# Designing a minibinder for a glycerol operon antiterminator

The target is the transcriptional antiterminator of the glycerol uptake operon from Bacillota, or possibly one domain of it.

Target sequence: MAERRRSEGAQRLAEALREHPVIASVRDEQRLDEALRSRCRTVFLLSTSLGRLAEVGEAVAGAGKLLFIHLDFVGGLGRDEEAVEYLARVARPVGLITTRTNLIQTARRLGLTPLQRLFLLDSQSLATGIEAARSSRAEVVEVLPGIIPRAVQAIRSQLPGALIIAGGLVRTPREVGRALQAGASGVSTSSADLWNMEPAAFAVALEQGS

Starting binder: NEELRRRLADIERRLDAHAATSSFDPHILYALMDQTPGVYDALADRGGDPELQREIFRLMGKIAAVYKEKRRRAQQ

A model of the two together, with the target as the first chain:
């Protein structure tokens, strides 16, 4: 159930994930066209360059898909407020993927939906990441790796209004199913096989253990 | 898979360089941890290799260990 108010970008993401819960993570820009031809409604672009931003933005929008760009993986672009302003103007993504909390408010001012990543590197990382997301009033959180259902459950219980993305190391339909069962709103992956599966198949895979 | 081994070696080299400093920059460690799923995905797309998969997970564990140690020292 959505909380009282989501930003427009978060609402669009929620709707897209209900249609197809798998997000195409593009870690090699040459695979962008493959992602645009897939069943996925949302693209996480984790590899691009300053000179490609306008073309990428137009291609994703032209395919009718939602674009999130990771600021740190745009070759030639800085990691400051001016970089976010440029990215917002030129690529016009729906959202910005960042771990840099000082850039979250900048993204919001520019109409971008911030996606905050939580890396589970030690026993304190989950609690620390949840508190940072709560403090920033995060609407979209991605937990990495995406194959730890208990982490997804904890985030769901402690950030009930957030969209939760499970990402990293997800390669099988069963792993997708487990993340969704644990409370993830969506699952990001680089696997084209998963990009093109019908959503009903993930529940089936979970029951059959594939 | 020689390319994938070179990518892993580069990640480990950068990890070791940061580990040798007294500073703690979690964004360096986040970036290294983000890059390892990319190698894992590329390996899976090429049909897999159990030895290389073990090396990927060993490196992920090493990144986490460096993060844990850096955080511990920063909290003292």
């Amino acid at each position: 159930m959505a909380e009282r108010r989501r930003s427009e970008g978060a609402q669009r993401l929620a709707e897209a994930l209900r249609e197809h819960p798998v997000i195409a993570s593009v870690r090699d820009e040459q695979r962008l066209d493959e992602a645009l031809r897939s069943r996925c409604r949302t693209v996480f672009l984790l590899s691009t360059s300053l000179g490609r931003l306008a073309e990428v933005g137009e291609a994703v929008a032209g395919a009718g898909k939602l674009l999130f760009i990771h600021l740190d993986f745009v070759g030639g672009l800085g990691r400051d407020e001016e970089a976010v302003e440029y990215l917002a103007r030129v690529a016009r993504p729906v959202g910005l993927i960042t771990t840099r909390t000082n850039l979250i408010q900048t993204a919001r001012r520019l109409g971008l939906t911030p996606l905050q990543r939580l890396f589970l590197l030690d026993s304190q990382s989950l609690a620390t990441g949840i508190e940072a997301a709560r403090s920033s009033r995060a609407e979209v959180v991605e937990v990495l790796p995406g194959i730890i259902p208990r982490a997804v459950q904890a985030i769901r219980s402690q950030l009930p209004g957030a969209l939760i993305i499970a990402g990293g190391l997800v390669r099988t339909p069963r792993e997708v199913g487990r993340a969704l069962q644990a409370g993830a709103s969506g699952v990001s992956t680089s696997s084209a096989d998963l990009w093109n599966m019908e959503p009903a198949a993930f529940a089936v895979a979970l029951e059959q253990g594939s | 898979n020689e390319e994938l081994r070179r990518r892993l070696a580069d990640i480990e080299r950068r990890l070791d360089a940061h580990a040798a400093t007294s500073s703690f920059d979690p964004h360096i460690l986040y970036a290294l941890m983000d890059q390892t799923p990319g190698v894992y995905d590329a390996l899976a797309d090429r049909g897999g290799d159990p030895e290389l998969q073990r090396e990927i997970f060993r490196l992920m564990g090493k990144i986490a260990a460096v993060y844990k140690e850096k955080r511990r020292r920063a909290q003292q």

All structures and binding effects here are predictions from computer models, not measurements.

## Trial 1

Problem: What happens when the binder's second helix takes two swaps, aspartate 34 to serine and alanine 44 to lysine?

Solution: The pair is predicted to be helpful, and this design becomes the current lead. Ser34 gives up aspartate's salt bridges to the target's Arg27 and Arg117 and its packing on Phe119. It keeps a backbone hydrogen bond to Arg27, still touches Phe73 and hydrogen-bonds to Arg117. Lys44 lies against the target's Arg171, which alanine hardly reached. Either swap could account for the gain.

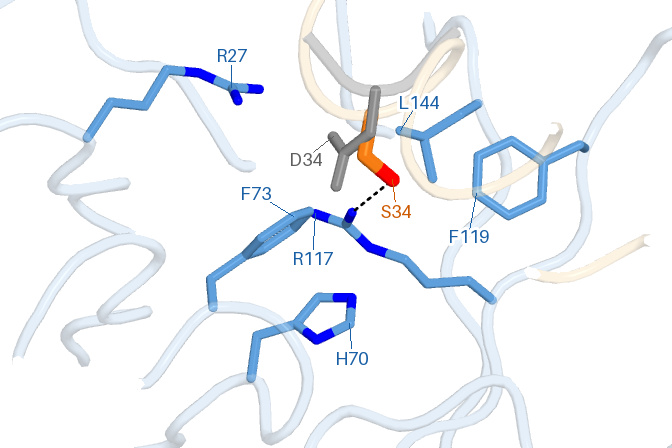
Aspartate 34 to serine near the target's Arg27, Phe73 and Arg117, with the old side chain gray, the new one orange and target residues blue. These views use one predicted model apiece and draw its polar contacts as dashes; the text follows the consensus of the predictions, so the two can differ.

## Trial 2

Problem: How does the binder fare with lysine 68 to phenylalanine and arginine 71 to methionine, both in its third helix?

Solution: This combination is predicted to be very harmful. Lys68 rested against the target's Asp122, which Phe68 only grazes. Arg71 formed a salt bridge with Asp122 and a hydrogen bond with the target's Gln124, while Met71 holds no lasting contact. Two hydrophobic side chains may suit this polar patch poorly, though their effects cannot be separated.

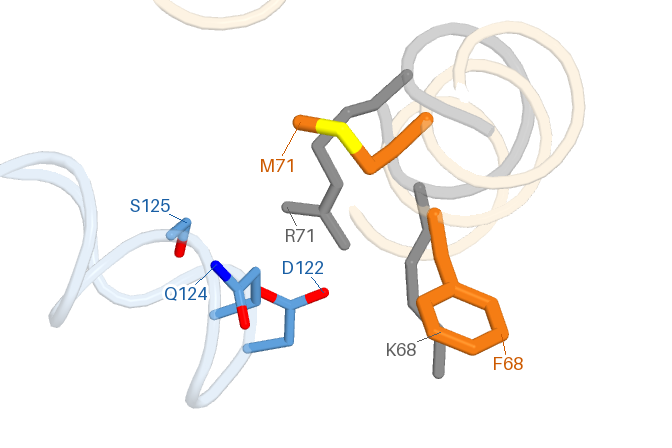
Lysine 68 to phenylalanine and arginine 71 to methionine, beside the target's Asp122, Gln124 and Ser125.

## Trial 3

Problem: What does tyrosine 40 to phenylalanine, the removal of one hydroxyl from the second helix, do?

Solution: The swap is predicted to be strongly harmful. Phe40 packs against the target's Leu169 and Arg171 just as tyrosine did, although the binder's Ser34 loses touch with the target's Phe73. These contacts do not explain so large a drop.

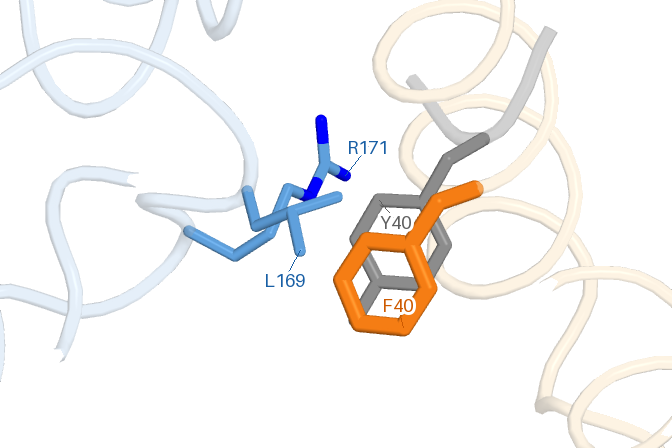
Tyrosine 40 to phenylalanine, with the target's Leu169 and Arg171.

## Trial 4

Problem: What follows from proline 37 to tyrosine, within the binder's second helix?

Solution: Tyrosine is predicted to be helpful here, and the variant takes over as the current lead. Proline touched only the target's Leu169, whereas Tyr37 also reaches Leu144, Pro145 and Gly168. The large ring probably covers this mostly nonpolar surface better, and removing proline may also steady the helix. The gain comes even though the binder's Phe57 and Ala64 loosen from the target's Leu169 and Leu121, respectively.

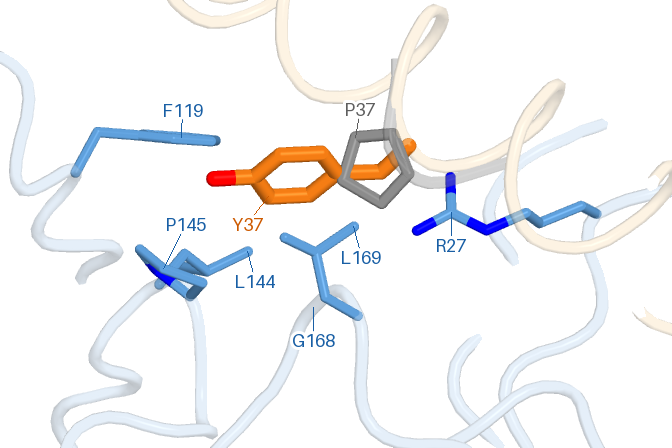
Proline 37 to tyrosine, among the target's Leu144, Pro145, Gly168 and Leu169.

## Trial 5

Problem: What is the effect of aspartate 41 to glutamate in the second helix, with arginine 71 to tryptophan in the third?

Solution: Together they are predicted to be very harmful. Glu41 retains aspartate's links to the target's Arg171 and Ser190, but trades the Arg27 salt bridge for a hydrogen bond to the Leu169 backbone. Trp71 still leans on the target's Gln124, without arginine's hydrogen bond or its salt bridge to Asp122. Either the longer acid or the bulky ring could be responsible.

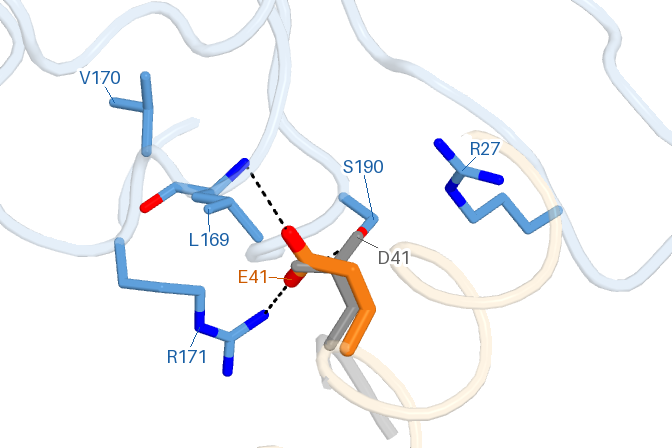
Aspartate 41 to glutamate, near the target's Arg27, Leu169, Arg171 and Ser190.

## Trial 6

Problem: Where does tyrosine 40 to isoleucine leave the binder?

Solution: The swap is predicted to be harmless but no improvement, so the current lead keeps Tyr40. Tyrosine lay against the target's Leu169 and Arg171, while isoleucine only brushes Leu169. The binder's Met60 also slips off Leu169. Since isoleucine lacks both ring and hydroxyl, neither seems essential, and the phenylalanine result remains unexplained.

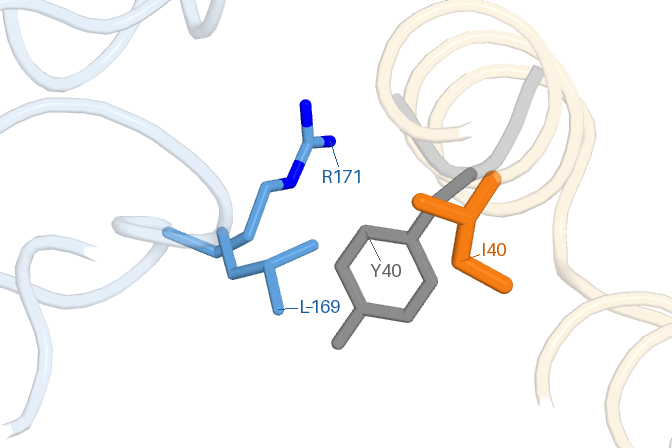
Tyrosine 40 to isoleucine, beside the target's Leu169 and Arg171.

## Trial 7

Problem: How do methionine 33 to arginine and tyrosine 67 to arginine, in the second and third helices, affect the design?

Solution: The double swap is predicted to be severely harmful, and the binder no longer has a reliably modelled position on the target. In the current lead, Met33 packs against the target's Phe119 and Leu121, and Tyr67 against Leu121 and Asp122. Crowding two positive charges around a hydrophobic patch is a plausible cause, but no new contacts can be trusted and neither swap is isolated.

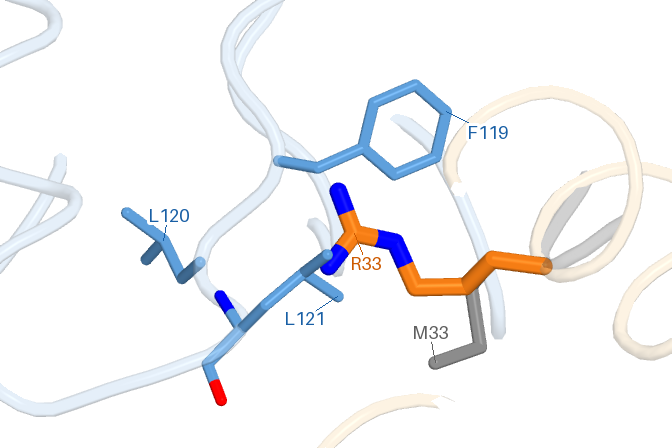
Methionine 33 to arginine, overlaid on the earlier design's pose, near the target's Phe119, Leu120 and Leu121.

## Trial 8

Problem: What comes of lysine 44 to glutamine in the binder's second helix?

Solution: The predicted effect is neutral, and Lys44 stays. Glutamine rests against the target's Arg171 as lysine did, which suggests that this contact does not depend on a positive charge.

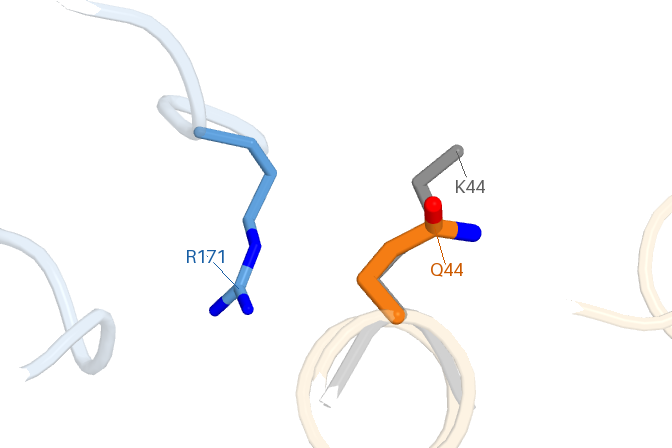
Lysine 44 to glutamine, next to the target's Arg171.

## Trial 9

Problem: How does the binder respond to tyrosine 40 to proline?

Solution: Proline is predicted to be harmful. It still touches the target's Arg171 but leaves Leu169. The binder's Asp41 loses its salt bridges to the target's Arg27 and Arg171, and its Asp45 loses one to Arg171, although Ser34 and Tyr37 gain contact with the target's Phe119. Proline lacks the backbone hydrogen that a helix needs, so it may distort this stretch.

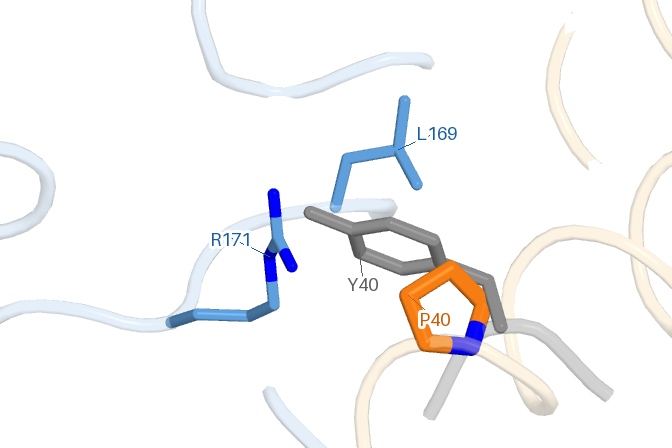
Tyrosine 40 to proline, with the target's Leu169 and Arg171.

## Trial 10

Problem: What results from alanine 31 to valine and aspartate 41 to glutamine, both in the second helix?

Solution: The pair is predicted to be harmless, without displacing the current lead. Val31 adds the target's Asp72 to alanine's contact with Phe73. Gln41 lies against the target's Ser190 and Ser191, giving up aspartate's salt bridges and hydrogen bond. The target's Arg171 also loses its bridge to the binder's Asp45 and sits near the like-charged Lys44. Either those bridges matter less than they appear to, or valine offsets their loss.

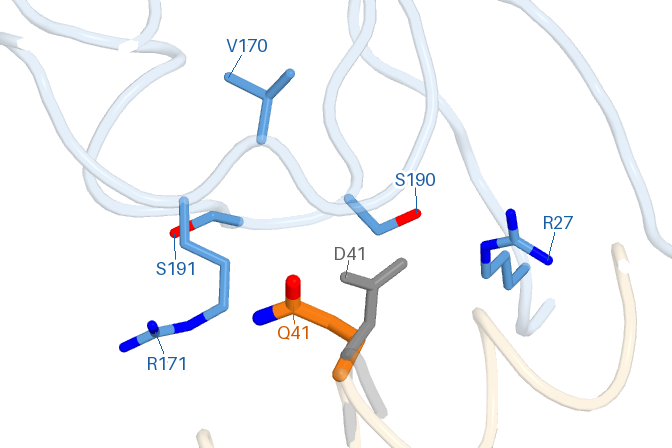
Aspartate 41 to glutamine, near the target's Arg27, Arg171, Ser190 and Ser191.

## Trial 11

Problem: What does alanine 31 to glutamate do to the binder?

Solution: It is predicted to make no real difference, so Ala31 remains. Glu31 keeps the contact with the target's Phe73 and forms a salt bridge with Arg79, but also presses against the negative Asp72. Attraction and repulsion may roughly cancel.

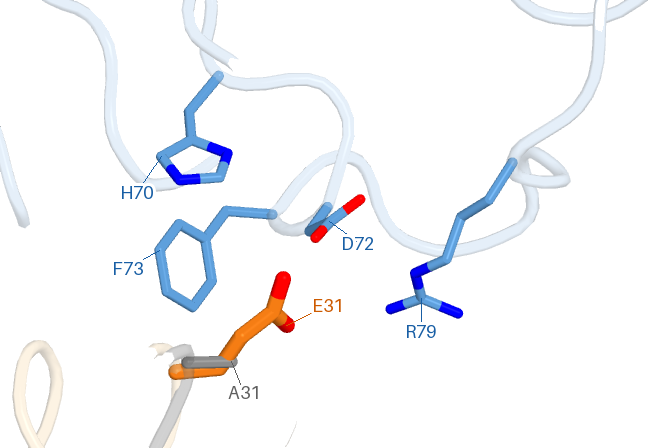
Alanine 31 to glutamate, among the target's Asp72, Phe73 and Arg79.

## Trial 12

Problem: How does alanine 64 to glycine, in the binder's third helix, turn out?

Solution: Glycine is predicted to be harmless, with no gain to carry forward. Both residues only skim the target's Leu121, so the missing methyl group probably contributed little to the interface.

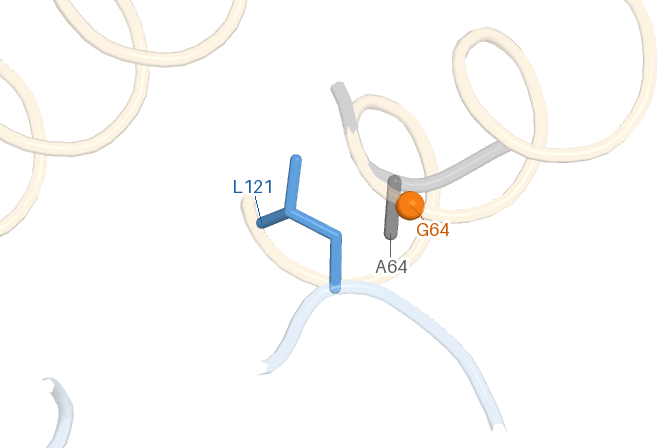
Alanine 64 to glycine, near the target's Leu121.

## Trial 13

Problem: What happens with methionine 33 to serine and lysine 44 to glutamate in the second helix?

Solution: These swaps are predicted to be neutral overall, and neither is kept. Ser33 still meets the target's Phe119 but lacks methionine's reach to Leu121. Glu44 packs on the target's Arg171 as lysine did, forming no salt bridge despite its opposite charge. Methionine thus appears replaceable, at least in this pairing.

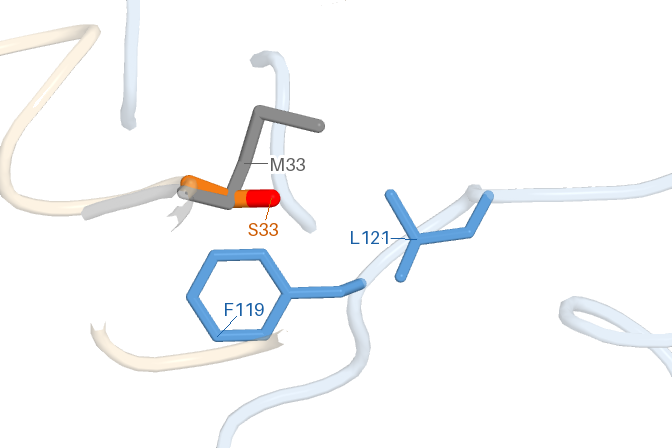
Methionine 33 to serine, beside the target's Phe119 and Leu121.

## Trial 14

Problem: What is the effect of glutamine 75 to leucine, at the end of the binder's third helix?

Solution: The swap is predicted to be harmless, and the current lead stands. Gln75 hydrogen-bonded to the target's Gln124 in the starting design, but since trial 1 it has had little to hold. Leucine makes no persistent contact, so there is probably little to lose or gain.

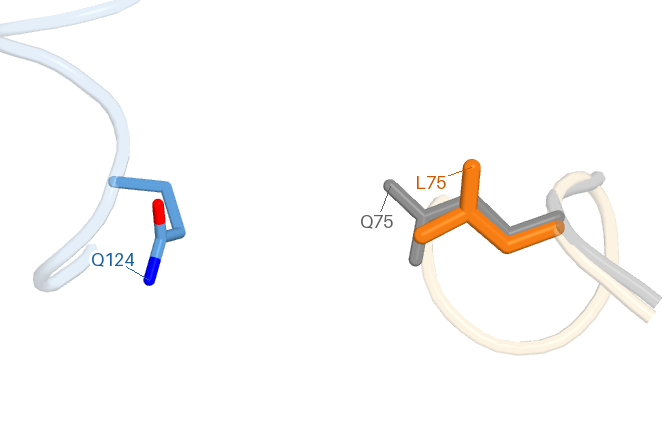
Glutamine 75 to leucine, near the target's Gln124.

## Trial 15

Problem: How does the binder fare with arginine 71 to glutamine?

Solution: The outcome is predicted to be neutral, leaving Arg71 in place. Glutamine only grazes the target's Asp122, losing the salt bridge there and the hydrogen bond to Gln124. Loss of those bonds alone therefore seems unlikely to explain trials 2 and 5. The hydrophobic replacements at position 71, or their companion swaps, are likelier causes.

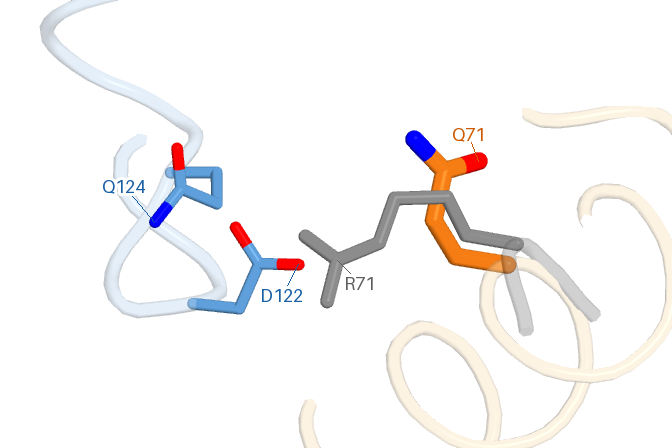
Arginine 71 to glutamine, with the target's Asp122 and Gln124.

## Trial 16

Problem: What do glutamine 35 to glutamate and lysine 44 to methionine do in the second helix?

Solution: Both together are predicted to be harmless, though they do not improve on the current lead. Glu35 packs on the target's Phe73 and Met44 on its Arg171, just as their predecessors did. Position 44 seems to accept longer side chains regardless of charge.

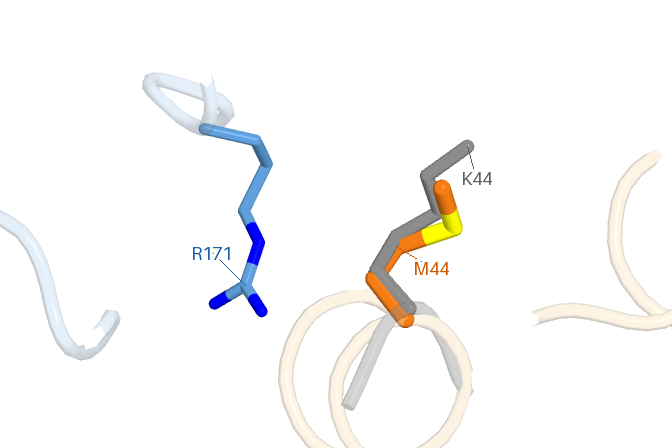
Lysine 44 to methionine, next to the target's Arg171.

## What this target wants

The best design comes from trial 4 and carries aspartate 34 to serine, proline 37 to tyrosine and alanine 44 to lysine. Its interface is confidently modelled, and it is predicted to be a large improvement on the start.

Final binder: NEELRRRLADIERRLDAHAATSSFDPHILYALMSQTYGVYDALKDRGGDPELQREIFRLMGKIAAVYKEKRRRAQQ

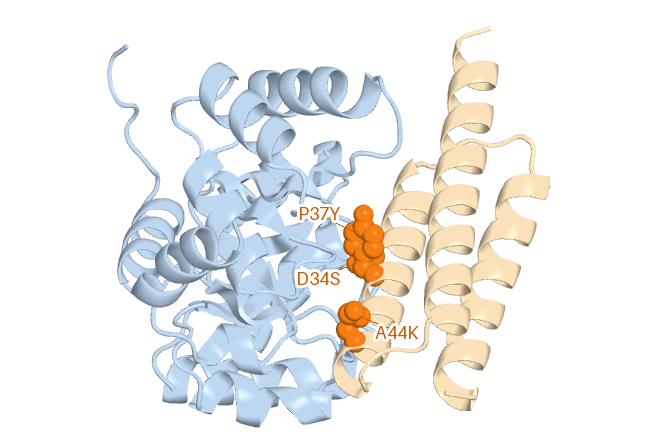
The whole final complex, with the target pale blue, the binder pale orange and side chains that differ from the start as orange spheres.

The predictions favor a large aromatic residue at binder position 37, spanning the target's Leu144, Pro145, Gly168 and Leu169. Tyrosine there is the only swap shown to help on its own. They also favor a small polar serine at 34, facing the target's Arg27 and Arg117, paired with a long side chain at 44 against Arg171.

The binder's Tyr30, Met33 and Tyr67 cover the target's hydrophobic Phe119 and Leu121 patch, while its His27 hydrogen-bonds to Thr99. His27 and Tyr30 were never varied. The binder's Asp41 and Asp45 face target arginines and its Arg71 faces Asp122, though glutamine is tolerated at 71 and, alongside Val31, at 41. Position 40 takes tyrosine or isoleucine, and positions 31, 35, 64 and 75 accept the swaps tried.

The predictions argue against phenylalanine or proline at 40, arginines at both 33 and 67, and the pairings of Phe68 with Met71 and Glu41 with Trp71. Overall, they reward fuller coverage of the target's nonpolar surface more clearly than extra salt bridges.